Interviewer: The target is an HTH marR-type domain-containing protein from Actinomycetes.

Target sequence: MDLERRRTEQRPGYLVKRVQQMLRHASDEELRQSGLSISQYTVLRAVADHPGVSSAELARLCFVTRQSLQDVLSGLRTHELVVVAEQPTGGRARPVRLTPAGEHRLELADKVVDTVERRMLAGLSPDDRGRLTMLLTRCAENLTHPH

Starting minibinder: PTPAQRERQRTFEEFEREYLELQRRAEAQGGGTPADQRELHRMYFFLFLASFVVQFDDDADDQ

Here is the predicted structure of the unmutated complex.
Amino acid sequence: MDLERRRTEQRPGYLVKRVQQMLRHASDEELRQSGLSISQYTVLRAVADHPGVSSAELARLCFVTRQSLQDVLSGLRTHELVVVAEQPTGGRARPVRLTPAGEHRLELADKVVDTVERRMLAGLSPDDRGRLTMLLTRCAENLTHPH
Amino acid sequence: PTPAQRERQRTFEEFEREYLELQRRAEAQGGGTPADQRELHRMYFFLFLASFVVQFDDDADDQ
């Protein structure tokens, strides 16, 4: 085993990045078993929480570009999980709502994060989990504007 | 950071603050009600997953 690679993998900053990437990968895999991507889930959840939301506001709520949102909505419409209303007044925004299939798909997906987090924490005692939370919180605070 | 990046970051941080505030209020009340816990769970799910797709770099200026 390359000694340099071992040192890199043991550094806390690299480990944080690796865990984040593996959490993303595991979340994507679990959501795909429910028929959704991560992006599709976040859009469906935002629509569920904001009935009648415009696509423009939805991009803001999901923290993505308008183009990324339109790409995601296109897939959701194709699978009949959302509807985008035709705006009769020629408005700048088109309301988005869930279909019953979209609501059901979201219910199935809501268990994914618990499953993924449980996998990540497997084998950790309650004390270890508490210490992990404390240490990560401290690290995040150190990187926030200290003044 | 660009203005668009700052706006998306600010919006994300505002949602985080709302989550943490609800969490603190629920904790102060012995965990809060079951409704509080369901809302915390939904907000956590959204924050957790959205953090993987938040876009700070917007190469295409499609304005």

Designer: Every structure and binding outcome discussed here comes from computational prediction rather than measurement.

Interviewer: The first trial changes the binder from R to M at position 8, where the arginine lies against target F63 and V64. What happens?

Designer: The mutation is expected to hurt. Methionine keeps those contacts and reaches target T65, but binder F52 and Q55 lose backbone hydrogen bonds. Arginine may help seat the binder against this target loop.

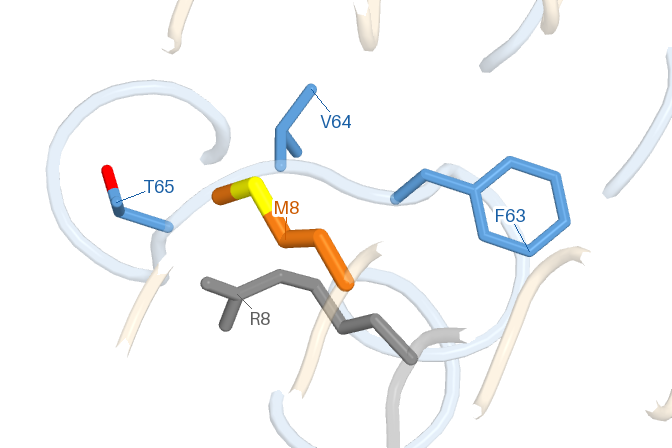
R to M at position 8 beside target F63, V64 and T65, with the old side chain gray, the new one orange and target residues blue. The close-ups each come from a single predicted structure, whose polar contacts are dashed; some don't hold up in repeat predictions, and the text doesn't count them.

Interviewer: Back on the starting design, what about F to Y at position 52 with V to W at position 54? In the second helix, the phenylalanine touches target Q20, L23, R24 and I38, and the valine target F63.

Designer: The modelled interface deteriorates. The binder cannot be placed reliably, so contacts offer no explanation.

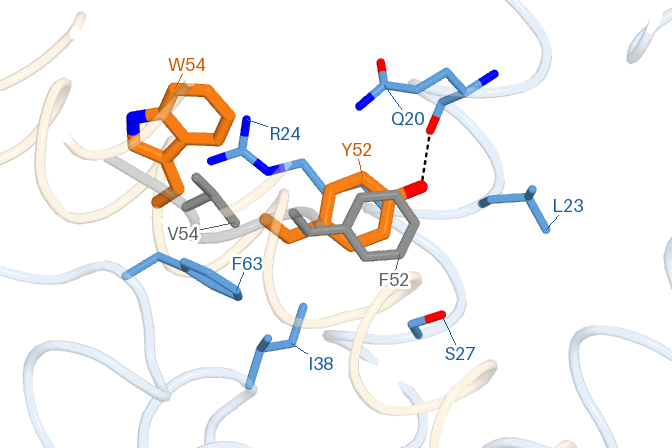
F to Y at position 52 and V to W at position 54, with target L23, R24, I38 and F63.

Interviewer: And T to Y at position 11 with A to Y at position 50? Both original residues rest on target F63.

Designer: That pair is expected to hurt badly, and the binder's placement is uncertain. There may be too little room for two large rings around target F63, though neither can be blamed individually.

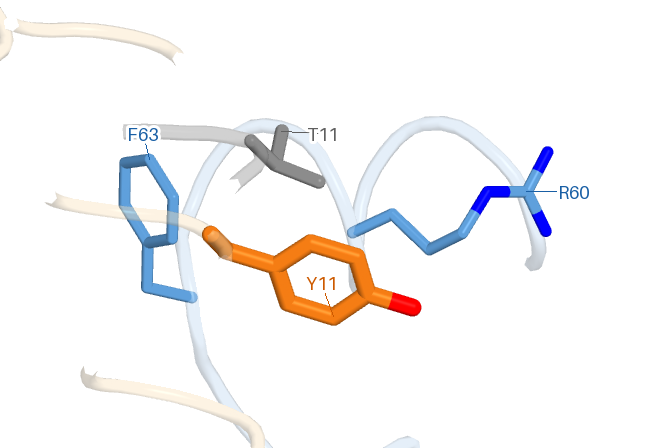
T to Y at position 11, with target R60 and F63.

Interviewer: Binder D62 only grazes target R66. How does D to N at position 62 fare?

Designer: The prediction is about the same, so the start remains the incumbent, our best design so far. Asparagine makes no lasting contact, suggesting a peripheral position.

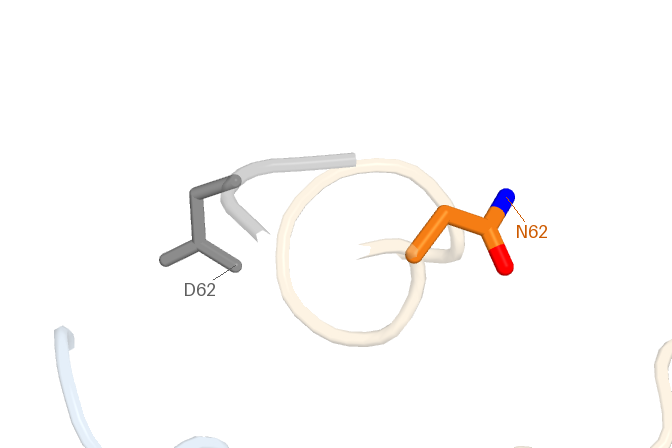
D to N at position 62, with the old binder overlaid on the new pose and no target residue close enough to draw.

Interviewer: What about R to H at position 8, replacing the arginine on target F63 and V64?

Designer: The modelled interface deteriorates. Histidine touches both, but binder Y44 and F48 lose target V113, and binder F45 loses target D110. As with methionine, losing arginine's reach or charge may shift the binder.

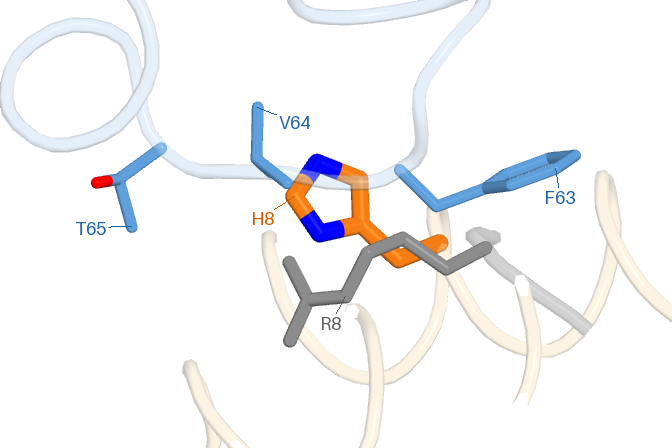
R to H at position 8, with target F63, V64 and T65.

Interviewer: Next is L to F at position 49 with Q to F at position 55. The leucine sits among target L31, I38, Y41 and V113, while the glutamine hydrogen-bonds to target F63, T65 and S68.

Designer: Together they are expected to hurt. Binder F49 keeps the leucine's partners and adds target V112, but binder F55 has no stable contact. Crowding or lost hydrogen bonds could be responsible.

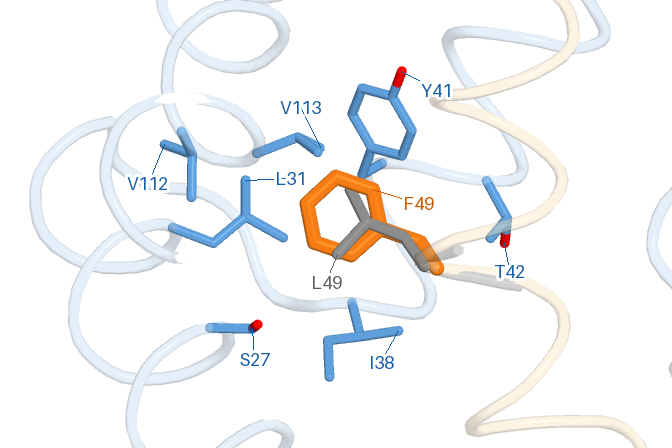
L to F at position 49, with target L31, I38, Y41, V112 and V113.

Interviewer: And D to Q at position 62, where the aspartate brushes target R66?

Designer: No real change is expected. Glutamine finds no consistent partner, again suggesting that this position contributes little.

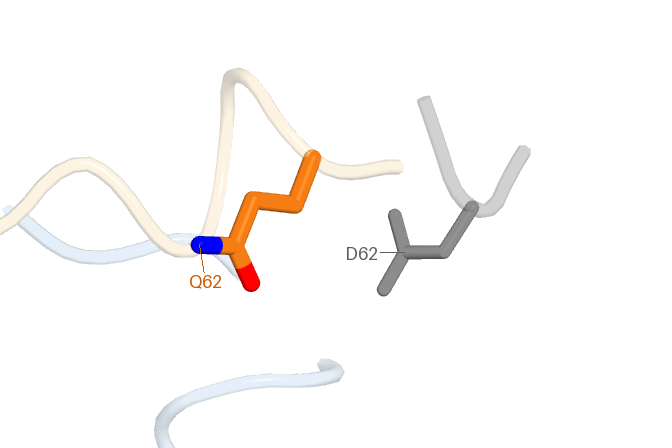
D to Q at position 62, with the old binder overlaid on the new pose and no target residue near enough to show.

Interviewer: Consider F to R at position 45 with Q to W at position 55. The phenylalanine covers target D110, V113 and D114, and the glutamine bonds to target F63, T65 and S68.

Designer: The modelled interface holds level, so neither is kept. Arginine forms a salt bridge with target D114 and a hydrogen bond to the backbone of target D110, while tryptophan stays disengaged. A gain may be offsetting a loss.

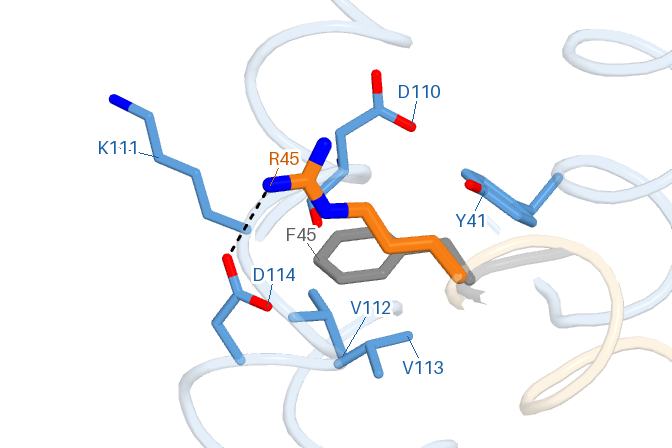
F to R at position 45, with target D110, V113 and D114.

Interviewer: What does F to N at position 45 do alone, taking that ring off target D110, V113 and D114?

Designer: It is expected to help, and this design becomes the incumbent. Asparagine still touches target V113 and hydrogen-bonds to the backbone of target D110. A smaller residue probably suits this acidic patch better than a bulky nonpolar ring.

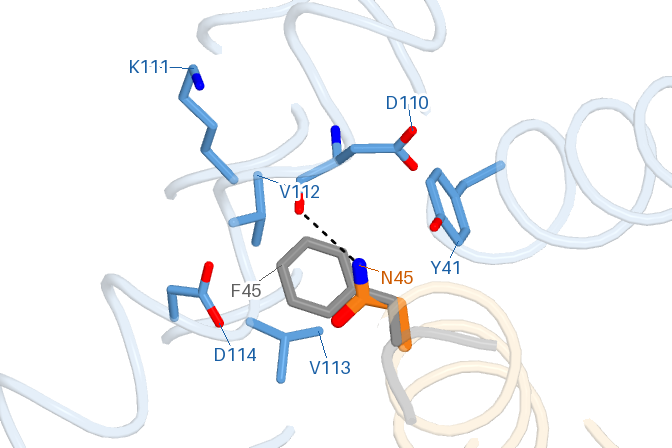
F to N at position 45, with target D110, V113 and D114.

Interviewer: Now take R to H at position 42 with V to K at position 54. The arginine forms a salt bridge with target D49 but lies against positively charged target R45. The valine touches target F63.

Designer: The modelled interface improves, and both mutations carry forward. Histidine hydrogen-bonds to target R45, and lysine keeps the contact with target F63. Relief of charge repulsion is plausible, but the pair shares the credit.

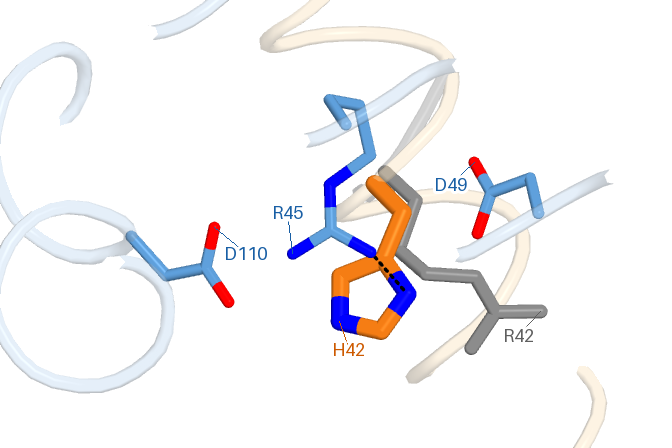
R to H at position 42, with target R45, D49 and D110.

Interviewer: Binder N45 now hydrogen-bonds to target Y41 as well as the backbone of target D110. What follows from N to A at position 45?

Designer: Little changes in the prediction, and asparagine stays. Alanine touches target Y41 and V113 without either bond, so the earlier benefit probably owes more to removing the ring.

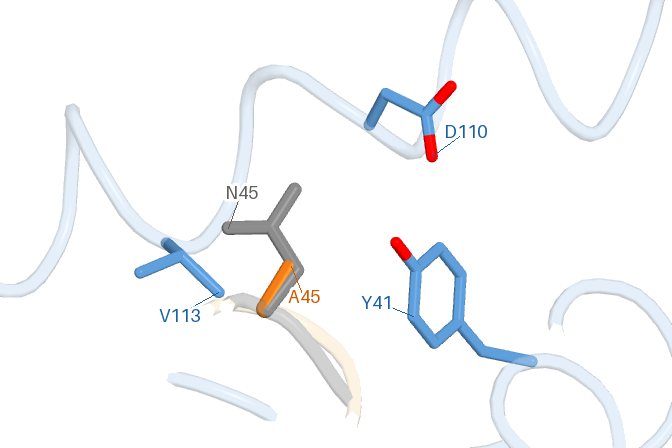
N to A at position 45, with target Y41, D110 and V113.

Interviewer: How about F to D at position 56, where the ring leans on target R24?

Designer: This mutation is expected to help and joins the incumbent. Aspartate makes a salt bridge with target R24, although binder F52 loses target I38. Either the charge pairing or simply having a polar residue here could explain it.

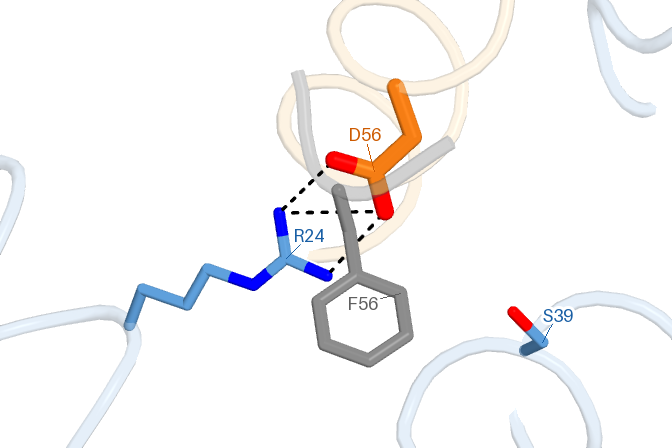
F to D at position 56, with target R24 and S39.

Interviewer: Then comes E to R at position 39 with D to A at position 57. The glutamate has no regular partner, while the aspartate touches target V64 and hydrogen-bonds to target T65 and S68.

Designer: The modelled interface improves, and both are kept. Arginine makes no lasting contact and alanine only skims target F63. Elsewhere, binder T11 gains a hydrogen bond to target R60 and binder L49 reaches target L31, while binder F46 loses target C62 and F63. The binder may settle differently, but the contacts give no clear cause.

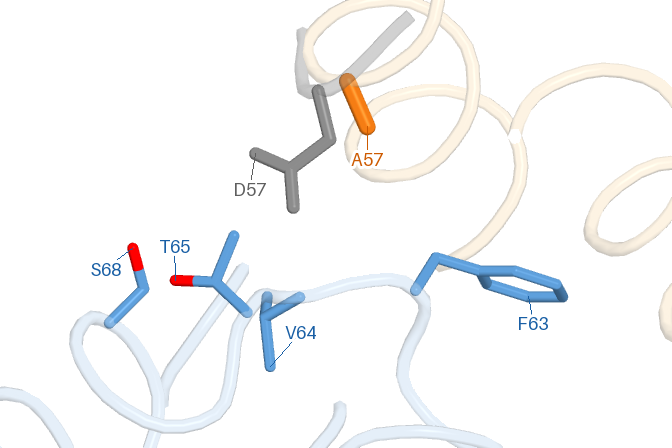
D to A at position 57, with target F63, V64, T65 and S68.

Interviewer: What of N to S at position 45 with V to I at position 53? The asparagine meets target Y41, D110 and V113, and the valine now touches target F63.

Designer: They come out roughly even with the incumbent, which stays. Serine hydrogen-bonds to target Y41, and isoleucine adds target I38 and S39. The extra packing brings no evident net gain.

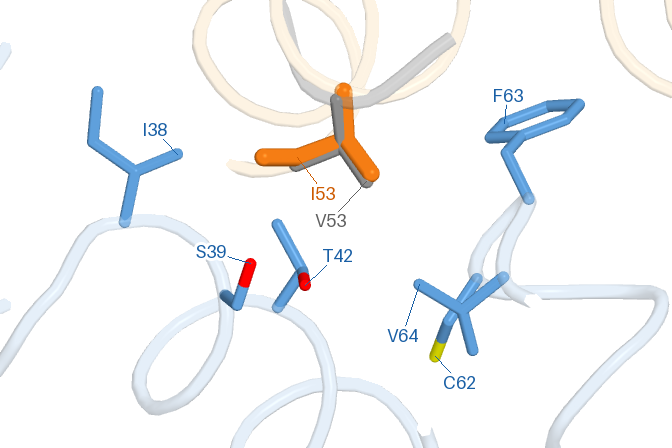
V to I at position 53, with target I38, S39 and F63.

Interviewer: And D to Q at position 56, replacing the aspartate paired with target R24?

Designer: The expected effect is neutral, and aspartate remains. Glutamine holds no persistent contact, so the salt bridge seems dispensable. Exchanging phenylalanine for something polar may be what counts.

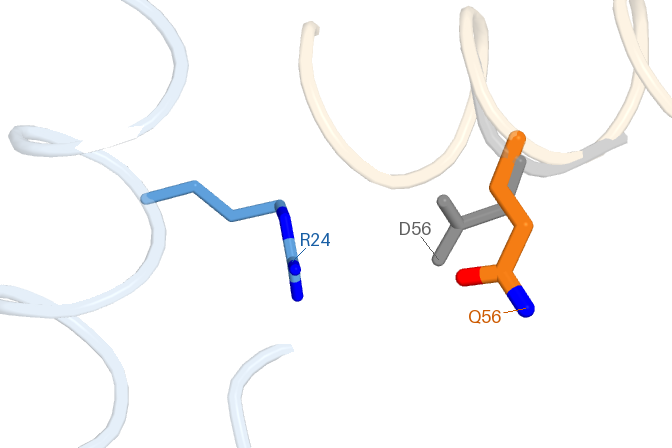
D to Q at position 56, with target R24.

Interviewer: Binder L49 nestles among target L31, I38, Y41 and V113. What does L to V at position 49 do?

Designer: The modelled interface is about as good, so leucine stays. Valine loses target L31 but keeps the others, and binder N45 gains hydrogen bonds to target D110 and D114. These may compensate for the shorter side chain.

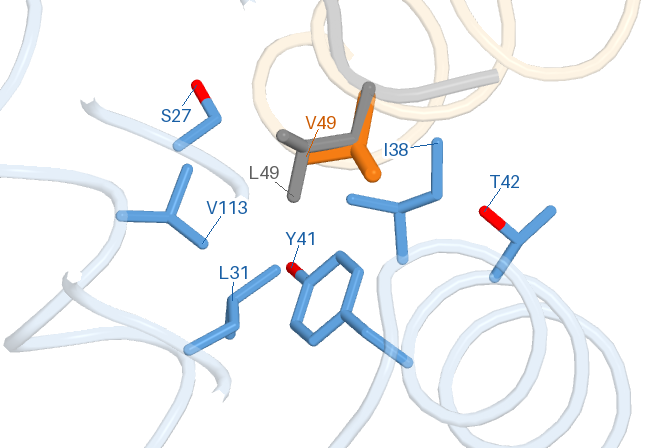
L to V at position 49, with target L31, I38, Y41 and V113.

Interviewer: How does F to D at position 52 fare, where the ring lies on target L23 and R24?

Designer: It is expected to hurt and is set aside. Aspartate hydrogen-bonds to target Q20 and still touches target R24, but leaves target L23. This spot probably needs nonpolar cover, unlike position 56 beside the same arginine.

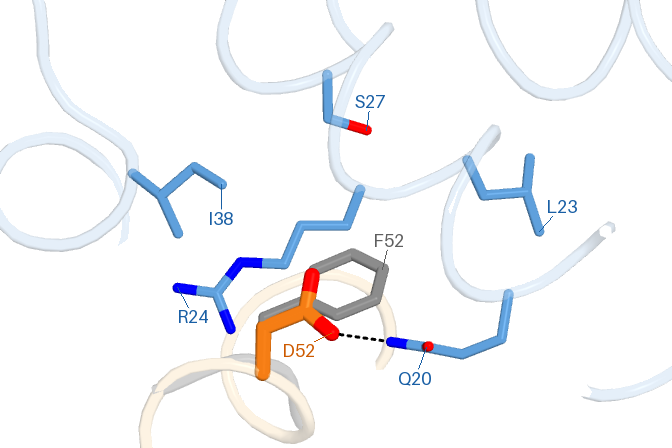
F to D at position 52, with target Q20, L23 and R24.

Interviewer: What about A to N at position 57, where alanine just reaches target F63?

Designer: The prediction hardly moves, and alanine is retained. Asparagine hydrogen-bonds to the backbone of target F63, while binder V53 loses its contact there, perhaps an even trade.

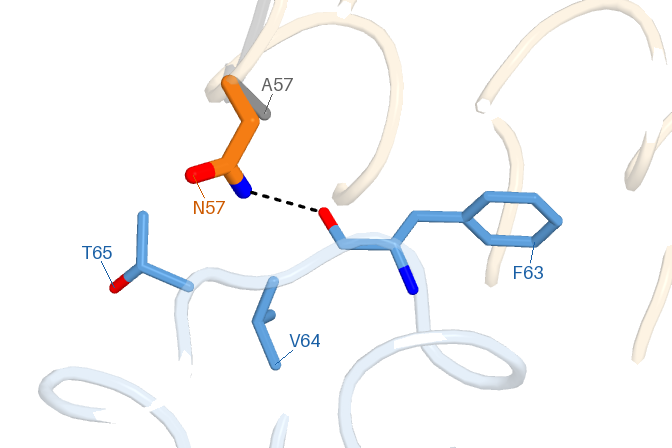
A to N at position 57, with target F63, V64 and T65.

Interviewer: And N to A at position 45 on this incumbent, where asparagine touches target Y41 and V113 and bonds to the backbone of target D110?

Designer: The modelled interface neither improves nor deteriorates appreciably, so the incumbent stands. Alanine keeps the packing without the hydrogen bond, again suggesting that small size matters more.

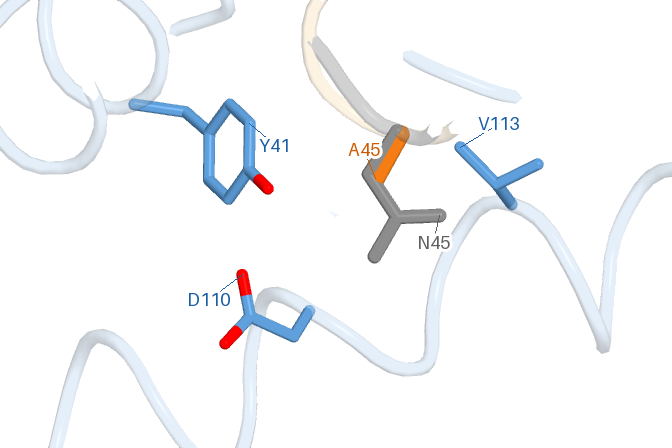
N to A at position 45, beside target Y41, D110 and V113.

Interviewer: Which design ranks best overall?

Designer: The incumbent, whose modelled interface is confidently predicted and improves greatly on the start. It carries E to R at position 39, R to H at position 42, F to N at position 45, V to K at position 54, F to D at position 56 and D to A at position 57.

Its sequence: PTPAQRERQRTFEEFEREYLELQRRAEAQGGGTPADQRRLHHMYNFLFLASFVKQDADDADDQ

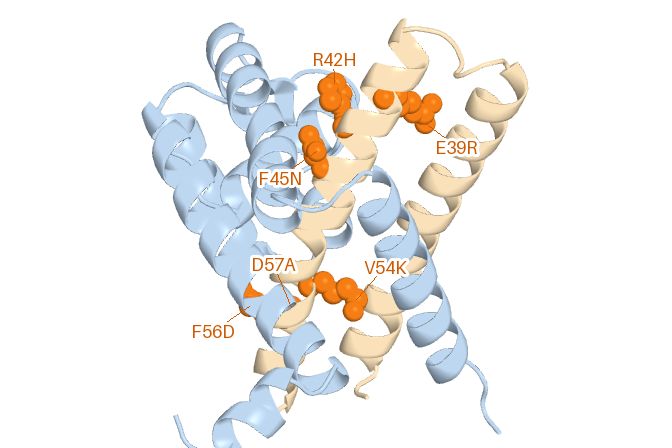
The whole final complex, with the target pale blue, the binder pale orange and side chains that differ from the start as orange spheres.

Interviewer: So what does this target want from a binder?

Designer: The predictions favor a nonpolar core on the second helix, with binder F48, L49 and F52 covering target L23, L31, I38, Y41 and V113. Valine is tolerated at position 49, whereas aspartate at 52 is expected to hurt. Alongside, binder H41 and Y44 hydrogen-bond to target D114 and E117, and binder F46 rests on target T42 and R45, though no trial varies those three.

Target F63 is the other anchor, surrounded by binder R8, T11, F12, A50, V53 and K54. There the predictions prefer arginine at position 8 to methionine or histidine, and strongly prefer the small residues at 11 and 50 to a pair of tyrosines.

Near the target's charged residues, they favor a small side chain at binder position 45 and a polar one at 56, avoiding phenylalanine at both. Binder H42 with K54, and R39 with A57, are supported only as pairs, while tyrosine at 52 with tryptophan at 54, and phenylalanines at 49 and 55, are pairs to avoid. At these edges, suitable size and polarity appear to matter more than any single hydrogen bond or salt bridge.